Q: The target is WD repeat domain phosphoinositide-interacting protein 4 from Aphididae.

Target sequence: MNEKGIISLSFNQDHTFFACCTETGVRIYNVEPLSLRERFDLGGVSKCEMLNSSNFIAIVSGGKYPKYCQNTVLVYDAVLEKFVMEVICASSVKSVLMRRNKMIVVTMDKISVFTFPTVIKHIINLETRPNPMGLCEITPLETSTKQIIAYPGNKIGSVHIMDVSNLEATSSSAPAILNAHQGEISCLAINRLGTLVASASAKGTLIRIWDTCHKVKVAELRRGSDTATLYCINFSPNSEFLCCSSDKGTIHIFAVIESDLNRRSSLSPFSFFSSYCQSQWALATFTVPPEVGCICTFLTLDTVAAICLDGTYHKFAFSKDGTSRRKSYQIYLHNCEDDEF

Starting minibinder: MLEKIRKLAERIAEKAPESSNKKVERSAELEKNGPNKYRLVLEHRIRDEKGDIYDQIIRQFGPSVREPGNLEAFEKRLKLIEEFLDEEIAAN

In silico complex, binder last:
Amino acid sequence: MNEKGIISLSFNQDHTFFACCTETGVRIYNVEPLSLRERFDLGGVSKCEMLNSSNFIAIVSGGKYPKYCQNTVLVYDAVLEKFVMEVICASSVKSVLMRRNKMIVVTMDKISVFTFPTVIKHIINLETRPNPMGLCEITPLETSTKQIIAYPGNKIGSVHIMDVSNLEATSSSAPAILNAHQGEISCLAINRLGTLVASASAKGTLIRIWDTCHKVKVAELRRGSDTATLYCINFSPNSEFLCCSSDKGTIHIFAVIESDLNRRSSLSPFSFFSSYCQSQWALATFTVPPEVGCICTFLTLDTVAAICLDGTYHKFAFSKDGTSRRKSYQIYLHNCEDDEF
Amino acid sequence: MLEKIRKLAERIAEKAPESSNKKVERSAELEKNGPNKYRLVLEHRIRDEKGDIYDQIIRQFGPSVREPGNLEAFEKRLKLIEEFLDEEIAAN
């Protein structure tokens, strides 16, 4: 929590909106152009999941003044102006994901999948290592034929991938296992089509990209040489690029498709025959305040927004030659207790 | 009239499909949510692997009615919910 009462930030599925969870409720913003669209006075909220641009939001209470129990997901209907559903778990809810026909609820050691919203059917429970960050990703685009979830596995550094395209078959399925990192998984992302997963450990120096069909590593991106906490990883809509934010205050942009655009190690000429030296450095970088939580996404093929827990919104442009510049700076929230007239 | 509506709520609860990997206990009731005001609540209780405790309790909040309001209109709304569930189950 910061002085402005902002607790968390999250994008909706296509990154056209973001939800700002505060000590007084939830605010829903357009990402571009930046504008406040909705405000819900729901008390302190720690998590909010939108369902595309629909009237439904799911919340989990949090902050200093939670209005509801933190083991409960509450689904709010903005048209009816009331809660229409609650999911009461045995322990605190760390994350919730919604799609048109399913809900995923993440607790410390379990990921539960249900059909949703009209007919409720339990599909599967997935046991995990302790998952205090509530890491779980699902294919953003509902029309994709590649409907998967990705989550930290049972071994340190592993990532599990499970096909959730056929819900009846899912209950008897086993996950595929990626031995992604040596340390704990701390950040995950899936591209829009569900064909790529990005993973990072708590060390935060490397981002690895995995093909979800063949279950192989297709890229290794170096964020930096120093340990950092990654806050957010996102692919561009067409998966040509990837952006990430960290506690170092640097937004890194990598090429995924045209990986030759990324900077190479200084040892590249001498490391010609070694896979160890094939790590790729960022194509472009931007600066935001360090040690401030931050989510980031692509607005267009060549622009990135960074949205920070200090109430600031940053827009940057980059080019394939690695040049970059700030396009704008805005404040989206001064104080969560203020009414904006 | 209220007891007729409670029986309709029970019928609605019985239509939810059973989970393929867990026994889901379903119920429905008219829950009091204000002075002389009731709402339909569909409840789904999902037990853990051992069957000892509930992993989740899911509650869906349906329409409300105030006594002595228009119970006939409320009954019609519940029958529409029942028909919708029949269609959703048949489609799945």

A: Every structure and effect on binding discussed here is computed rather than measured.

Q: Would swapping the starting binder for the p.Ile58Thr variant improve it?

A: No, a large setback is predicted. Ile58, in the binder's third strand, rests against target Met85, Val87, Phe114 and Ile120. With threonine, no reliable binding arrangement emerges, probably because a smaller, polar side chain suits that greasy patch poorly. The start remains the reference, the best design so far.

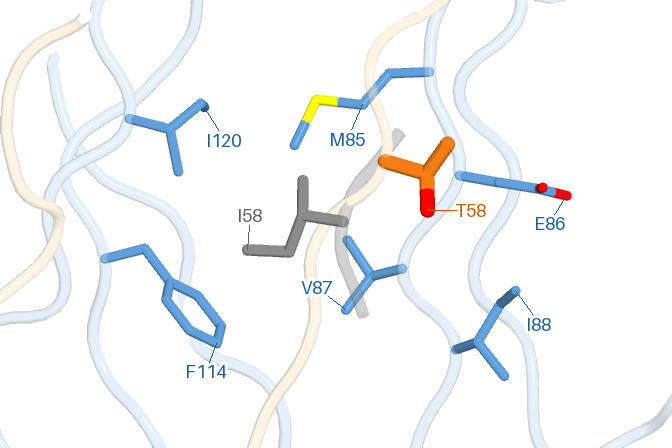
p.Ile58Thr is overlaid on the earlier pose, with the old side chain gray, the new one orange, and target residues including Met85, Val87, Phe114 and Ile120 blue. Only one of the repeated predictions is pictured each time, with dashes for its possible hydrogen bonds; only those that persist from model to model count as bonds in the text.

Q: Does p.Val24His + p.Asp55Tyr + p.Arg59Tyr weaken or strengthen binding?

A: It weakens predicted binding sharply. Binder Val24 only grazes target His122, but binder Asp55 and Arg59 form salt bridges with target Lys110 and Glu86, respectively. The variant cannot be placed with confidence. Losing both charges may be responsible, though the three mutations are not separated.

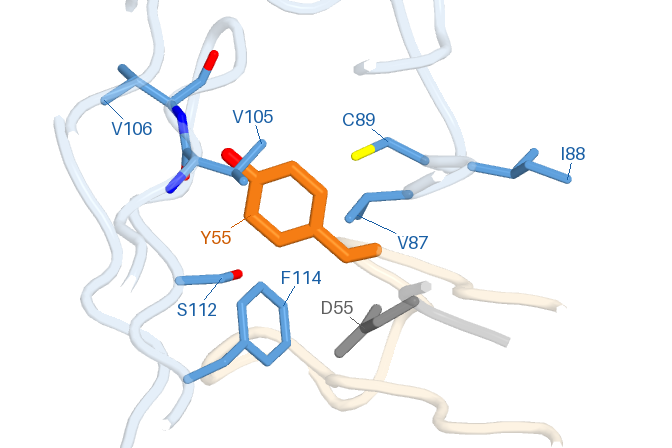
p.Asp55Tyr is overlaid on the earlier pose near target Val87, Cys89, Ser112 and Phe114.

Q: Would you expect p.Pro17Lys to destabilise the complex?

A: No, the complex is predicted to be stabilised, and this becomes the reference. Pro17, in the binder's first helix, touches target Val119, whereas lysine has no lasting partner. The benefit may be indirect: binder Glu88 gains a salt bridge to target Lys121, and binder Lys23 replaces Lys22 against target His122.

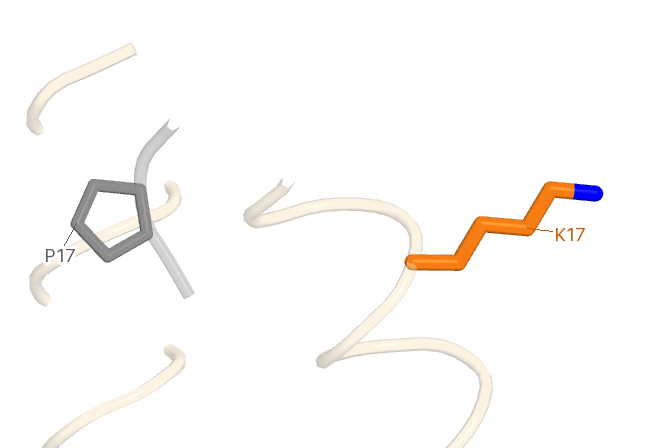
p.Pro17Lys is shown with the old binder overlaid on the new pose and no target residue close enough to draw.

Q: Does p.Lys23Gln + p.Ile46Ser + p.Gln56Met leave the target bound more firmly than the reference does?

A: No, less firmly, by prediction. In the binder, Gln23 gives up the contact with target His122, while Ser46 hydrogen-bonds to that histidine but loses isoleucine's contact with target Phe114. Binder Met56 reaches target Val105 but lacks glutamine's hydrogen bond to target Ser112. Any of these could contribute.

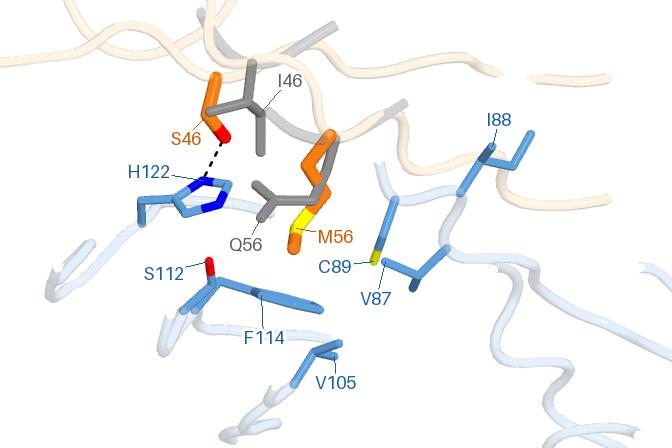
p.Gln56Met and p.Ile46Ser appear with target Val87, Val105, Ser112, Phe114 and His122.

Q: Give me a call on p.Arg59Phe: keep, cut, or indifferent?

A: Cut; predicted binding is far worse. Binder Arg59 holds target Glu86 through both a backbone hydrogen bond and a salt bridge. Phenylalanine instead lies against target Val87 and Phe114 as the binder shifts. The charge pair plausibly helps keep the third strand aligned.

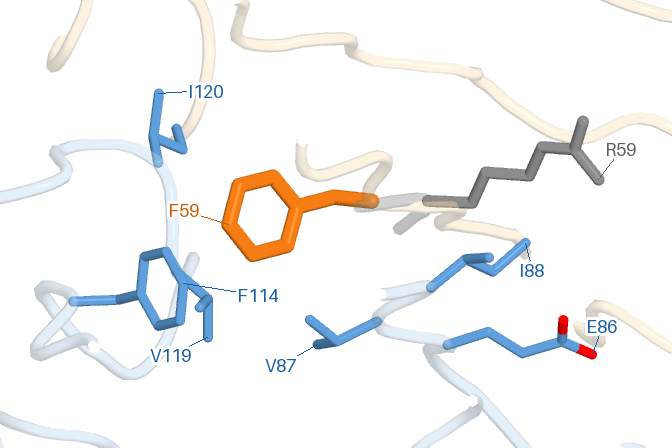
p.Arg59Phe appears with target Glu86, Val87 and Phe114.

Q: What does p.Lys23Tyr do to binding?

A: It greatly weakens predicted binding. Lys23, in a binder loop, leans on target His122, and the tyrosine variant finds no dependable fit. That single contact does not explain so large an effect.

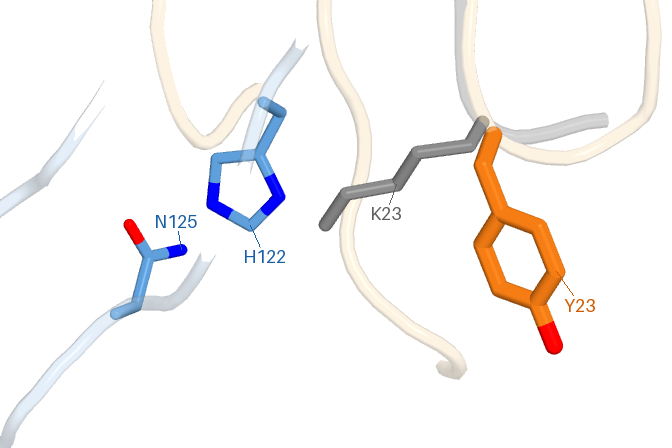
p.Lys23Tyr is overlaid on the earlier pose beside target His122 and Asn125.

Q: Would p.Asp55Trp + p.Ile57Leu + p.Gln60Lys improve on the reference?

A: No, it is a large predicted setback. Binder Trp55 abandons aspartate's links to target Lys110 and Asn125 for the surface around target Val87 and Phe114. The binder shifts, its residue 57 loses backbone pairing with target Ile88, and its residue 60 bonds to target Val84 instead of Pro117 and Thr118. Together, the mutations seem to misalign the strand.

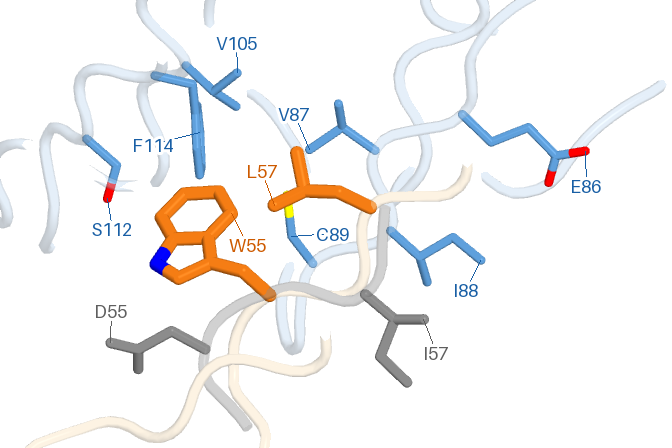
p.Asp55Trp and p.Ile57Leu appear with target Val87, Ile88, Cys89 and Phe114.

Q: Does p.Gln56Thr weaken or strengthen binding?

A: It strengthens predicted binding and joins the reference. Binder Gln56 lies against target Val87 and Phe114 and hydrogen-bonds to target Ser112, while threonine only skims the surface. However, binder Ile57 gains packing against target Ile88, and binder Gln60 gains a bond to the backbone of target Ile120. Threonine may let the strand settle differently.

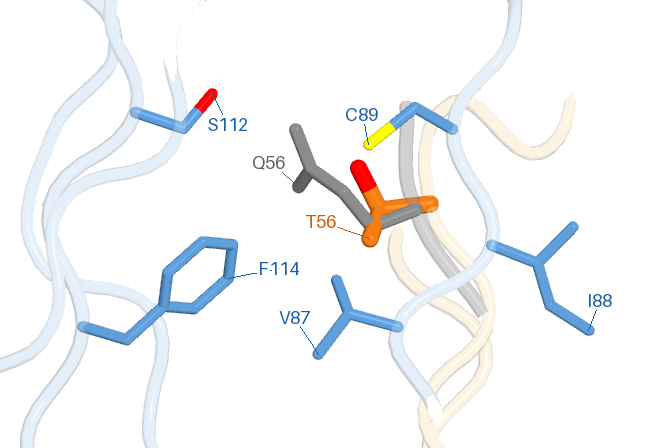
p.Gln56Thr appears with target Val87, Ile88, Ser112 and Phe114.

Q: Would you expect p.Asn33Asp + p.Thr56Gln + p.Leu80Glu to destabilise the complex?

A: No, the modelled complex is more stable, and all three carry forward. In the binder's first strand, Asp33 makes a salt bridge with target Lys82, where asparagine had no steady partner. Binder Gln56 regains its earlier contacts, and Glu80, in the binder's second helix, touches target Thr118 as leucine did. Since residue 56 simply reverts, the advantage over the p.Pro17Lys design belongs to the two acidic mutations taken together.

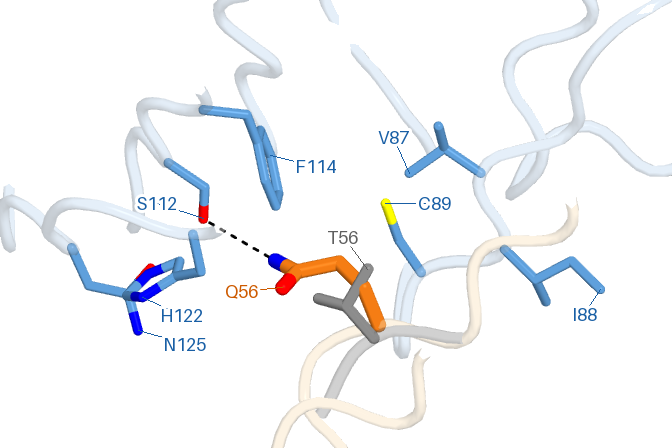
p.Thr56Gln appears with target Val87, Ser112 and Phe114.

Q: Is the target held more firmly with p.Phe61Tyr?

A: No, about as firmly in the prediction, so the reference stands. Either ring at this binder position keeps the backbone bond to target Val84. Tyrosine adds a hydrogen bond to target Glu86 but loses contact with target Met85, apparently an even trade.

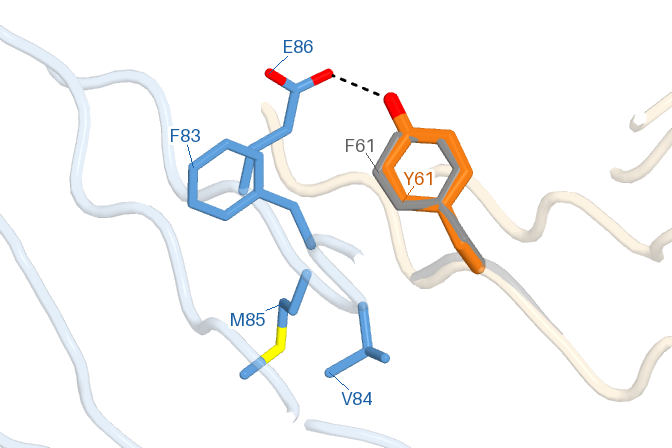
p.Phe61Tyr appears with target Phe83, Val84, Met85 and Glu86.

Q: Keep, cut, or indifferent on p.Gln56Ile + p.Gln60Glu + p.Glu88Asn?

A: Indifferent; predicted binding is flat, and the reference stays. Binder Ile56 touches only target Phe114. Binder Glu60 retains its packing and its bond to target Ile120 but loses those to target Pro117 and Thr118, and binder Asn88 forfeits the salt bridge to target Lys121. Those polar links look dispensable, unless the effects offset one another.

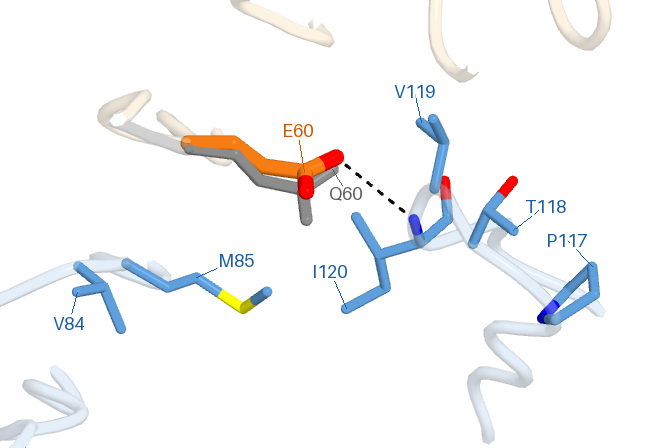
p.Gln60Glu appears with target Met85, Pro117, Thr118, Val119 and Ile120.

Q: What does p.Ile46His + p.Ile57Ser + p.Ile58Tyr do to binding?

A: It weakens computed binding severely. Binder His46 hydrogen-bonds to target His122 but leaves target Phe114, while binder Ser57 preserves the backbone bond to target Ile88. Binder Tyr58 loses target Met85 and reaches the backbone of target His122. The new polar bonds probably cannot replace the fit of the isoleucines, though this step singles out none of them.

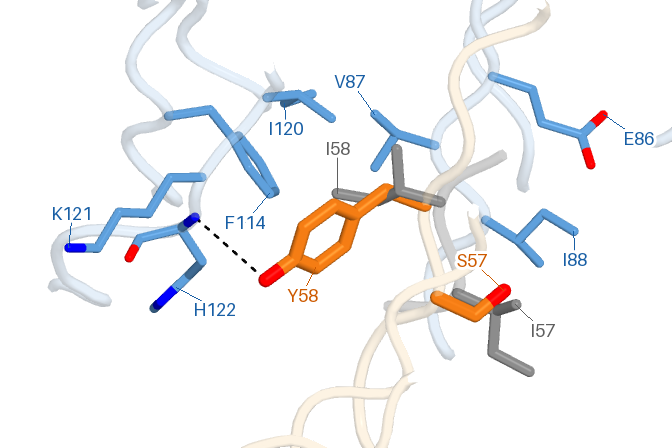
p.Ile58Tyr and p.Ile57Ser appear with target Val87, Ile88, Phe114, Ile120 and His122.

Q: Would swapping the reference for p.Gln56Ile alone be an improvement?

A: No, it is predicted to be a lateral change and is not kept. Isoleucine still meets target Phe114 but drops the contacts with target Val87 and Ser112. As with threonine, glutamine's hydrogen bond appears optional.

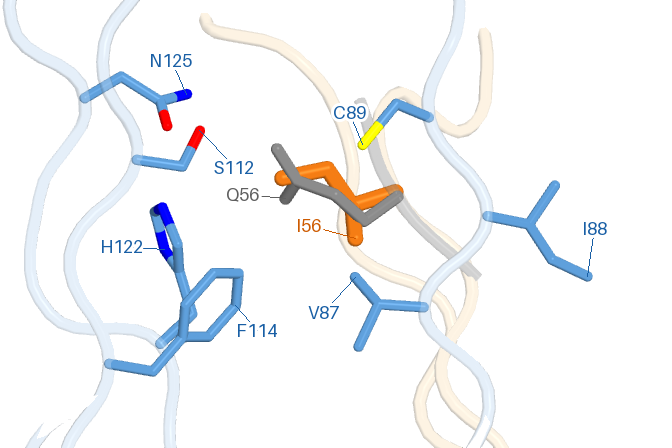
p.Gln56Ile appears with target Val87, Ser112 and Phe114.

Q: Does p.Asp55Gln weaken or strengthen binding?

A: It weakens modelled binding greatly. Binder Asp55 has a backbone bond to target Ala90, a salt bridge to target Lys110 and a hydrogen bond to target Asn125. The longer, neutral glutamine moves to target Val87 and Ser112, and binder Tyr54 takes over the backbone bond. This suggests the strand slips by one residue there without its acidic anchor.

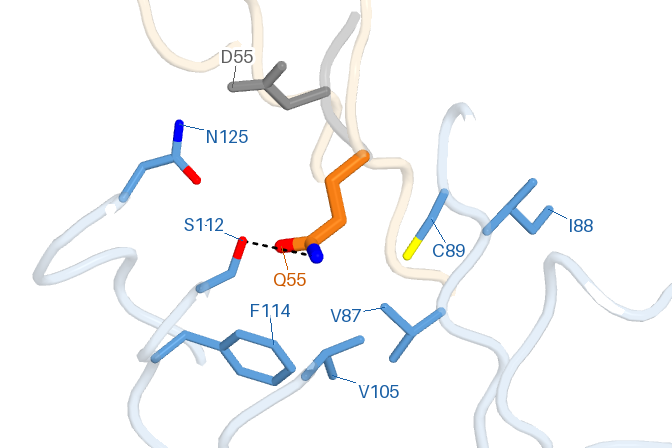
p.Asp55Gln appears with target Val87, Ser112 and Asn125.

Q: Would you expect p.His44Phe to destabilise the complex?

A: No, predicted stability stays about the same, and the reference is unchanged. His44, in the binder's second strand, rests on target Ile120. Phenylalanine does too and also reaches target Val119, so either ring seems adequate.

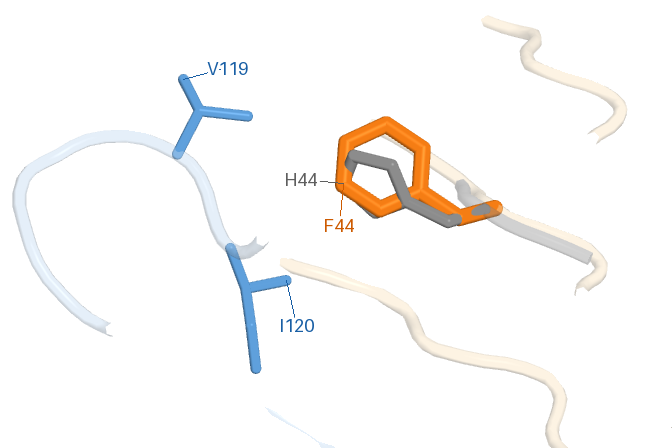
p.His44Phe appears with target Val119 and Ile120.

Q: Which design ranks best overall?

A: The one carrying p.Pro17Lys + p.Asn33Asp + p.Leu80Glu, whose predicted binding is far better than the start's.

Its sequence: MLEKIRKLAERIAEKAKESSNKKVERSAELEKDGPNKYRLVLEHRIRDEKGDIYDQIIRQFGPSVREPGNLEAFEKRLKEIEEFLDEEIAAN

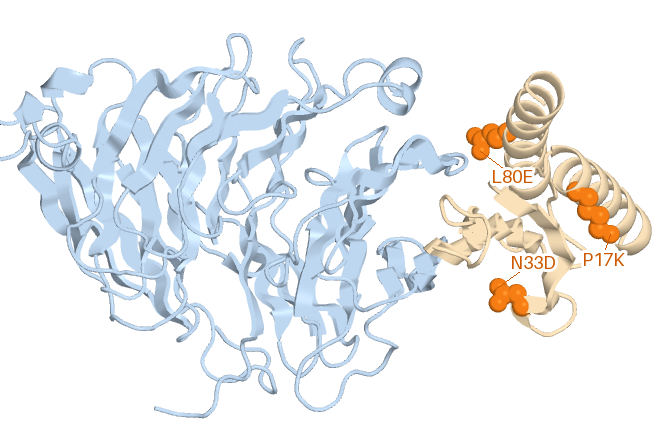
The final complex has the target in pale blue, the binder in pale orange and side chains that differ from the start as orange spheres.

Q: What does this target want from a binder?

A: The predictions favor a binder strand, residues 55 to 61, whose backbone pairs with the target from Val84 to Ala90. At its centre, they favor a hydrophobic side chain like binder Ile58 on target Met85, Val87, Phe114 and Ile120, with binder Ile46 alongside. Matching charges flank it: binder Asp55 for target Lys110, and binder Arg59 for target Glu86. Farther out on the binder, they favor lysines at 17 and 23 and the combination of Asp33 and Glu80.

There is latitude at binder position 56, which accepts glutamine, threonine or isoleucine, and at 44 and 61, which each accept either ring tried. The predictions argue against a small polar residue at 58, tyrosine at 23, and removing the charge at 55 or 59, even when the replacement finds new hydrophobic contacts.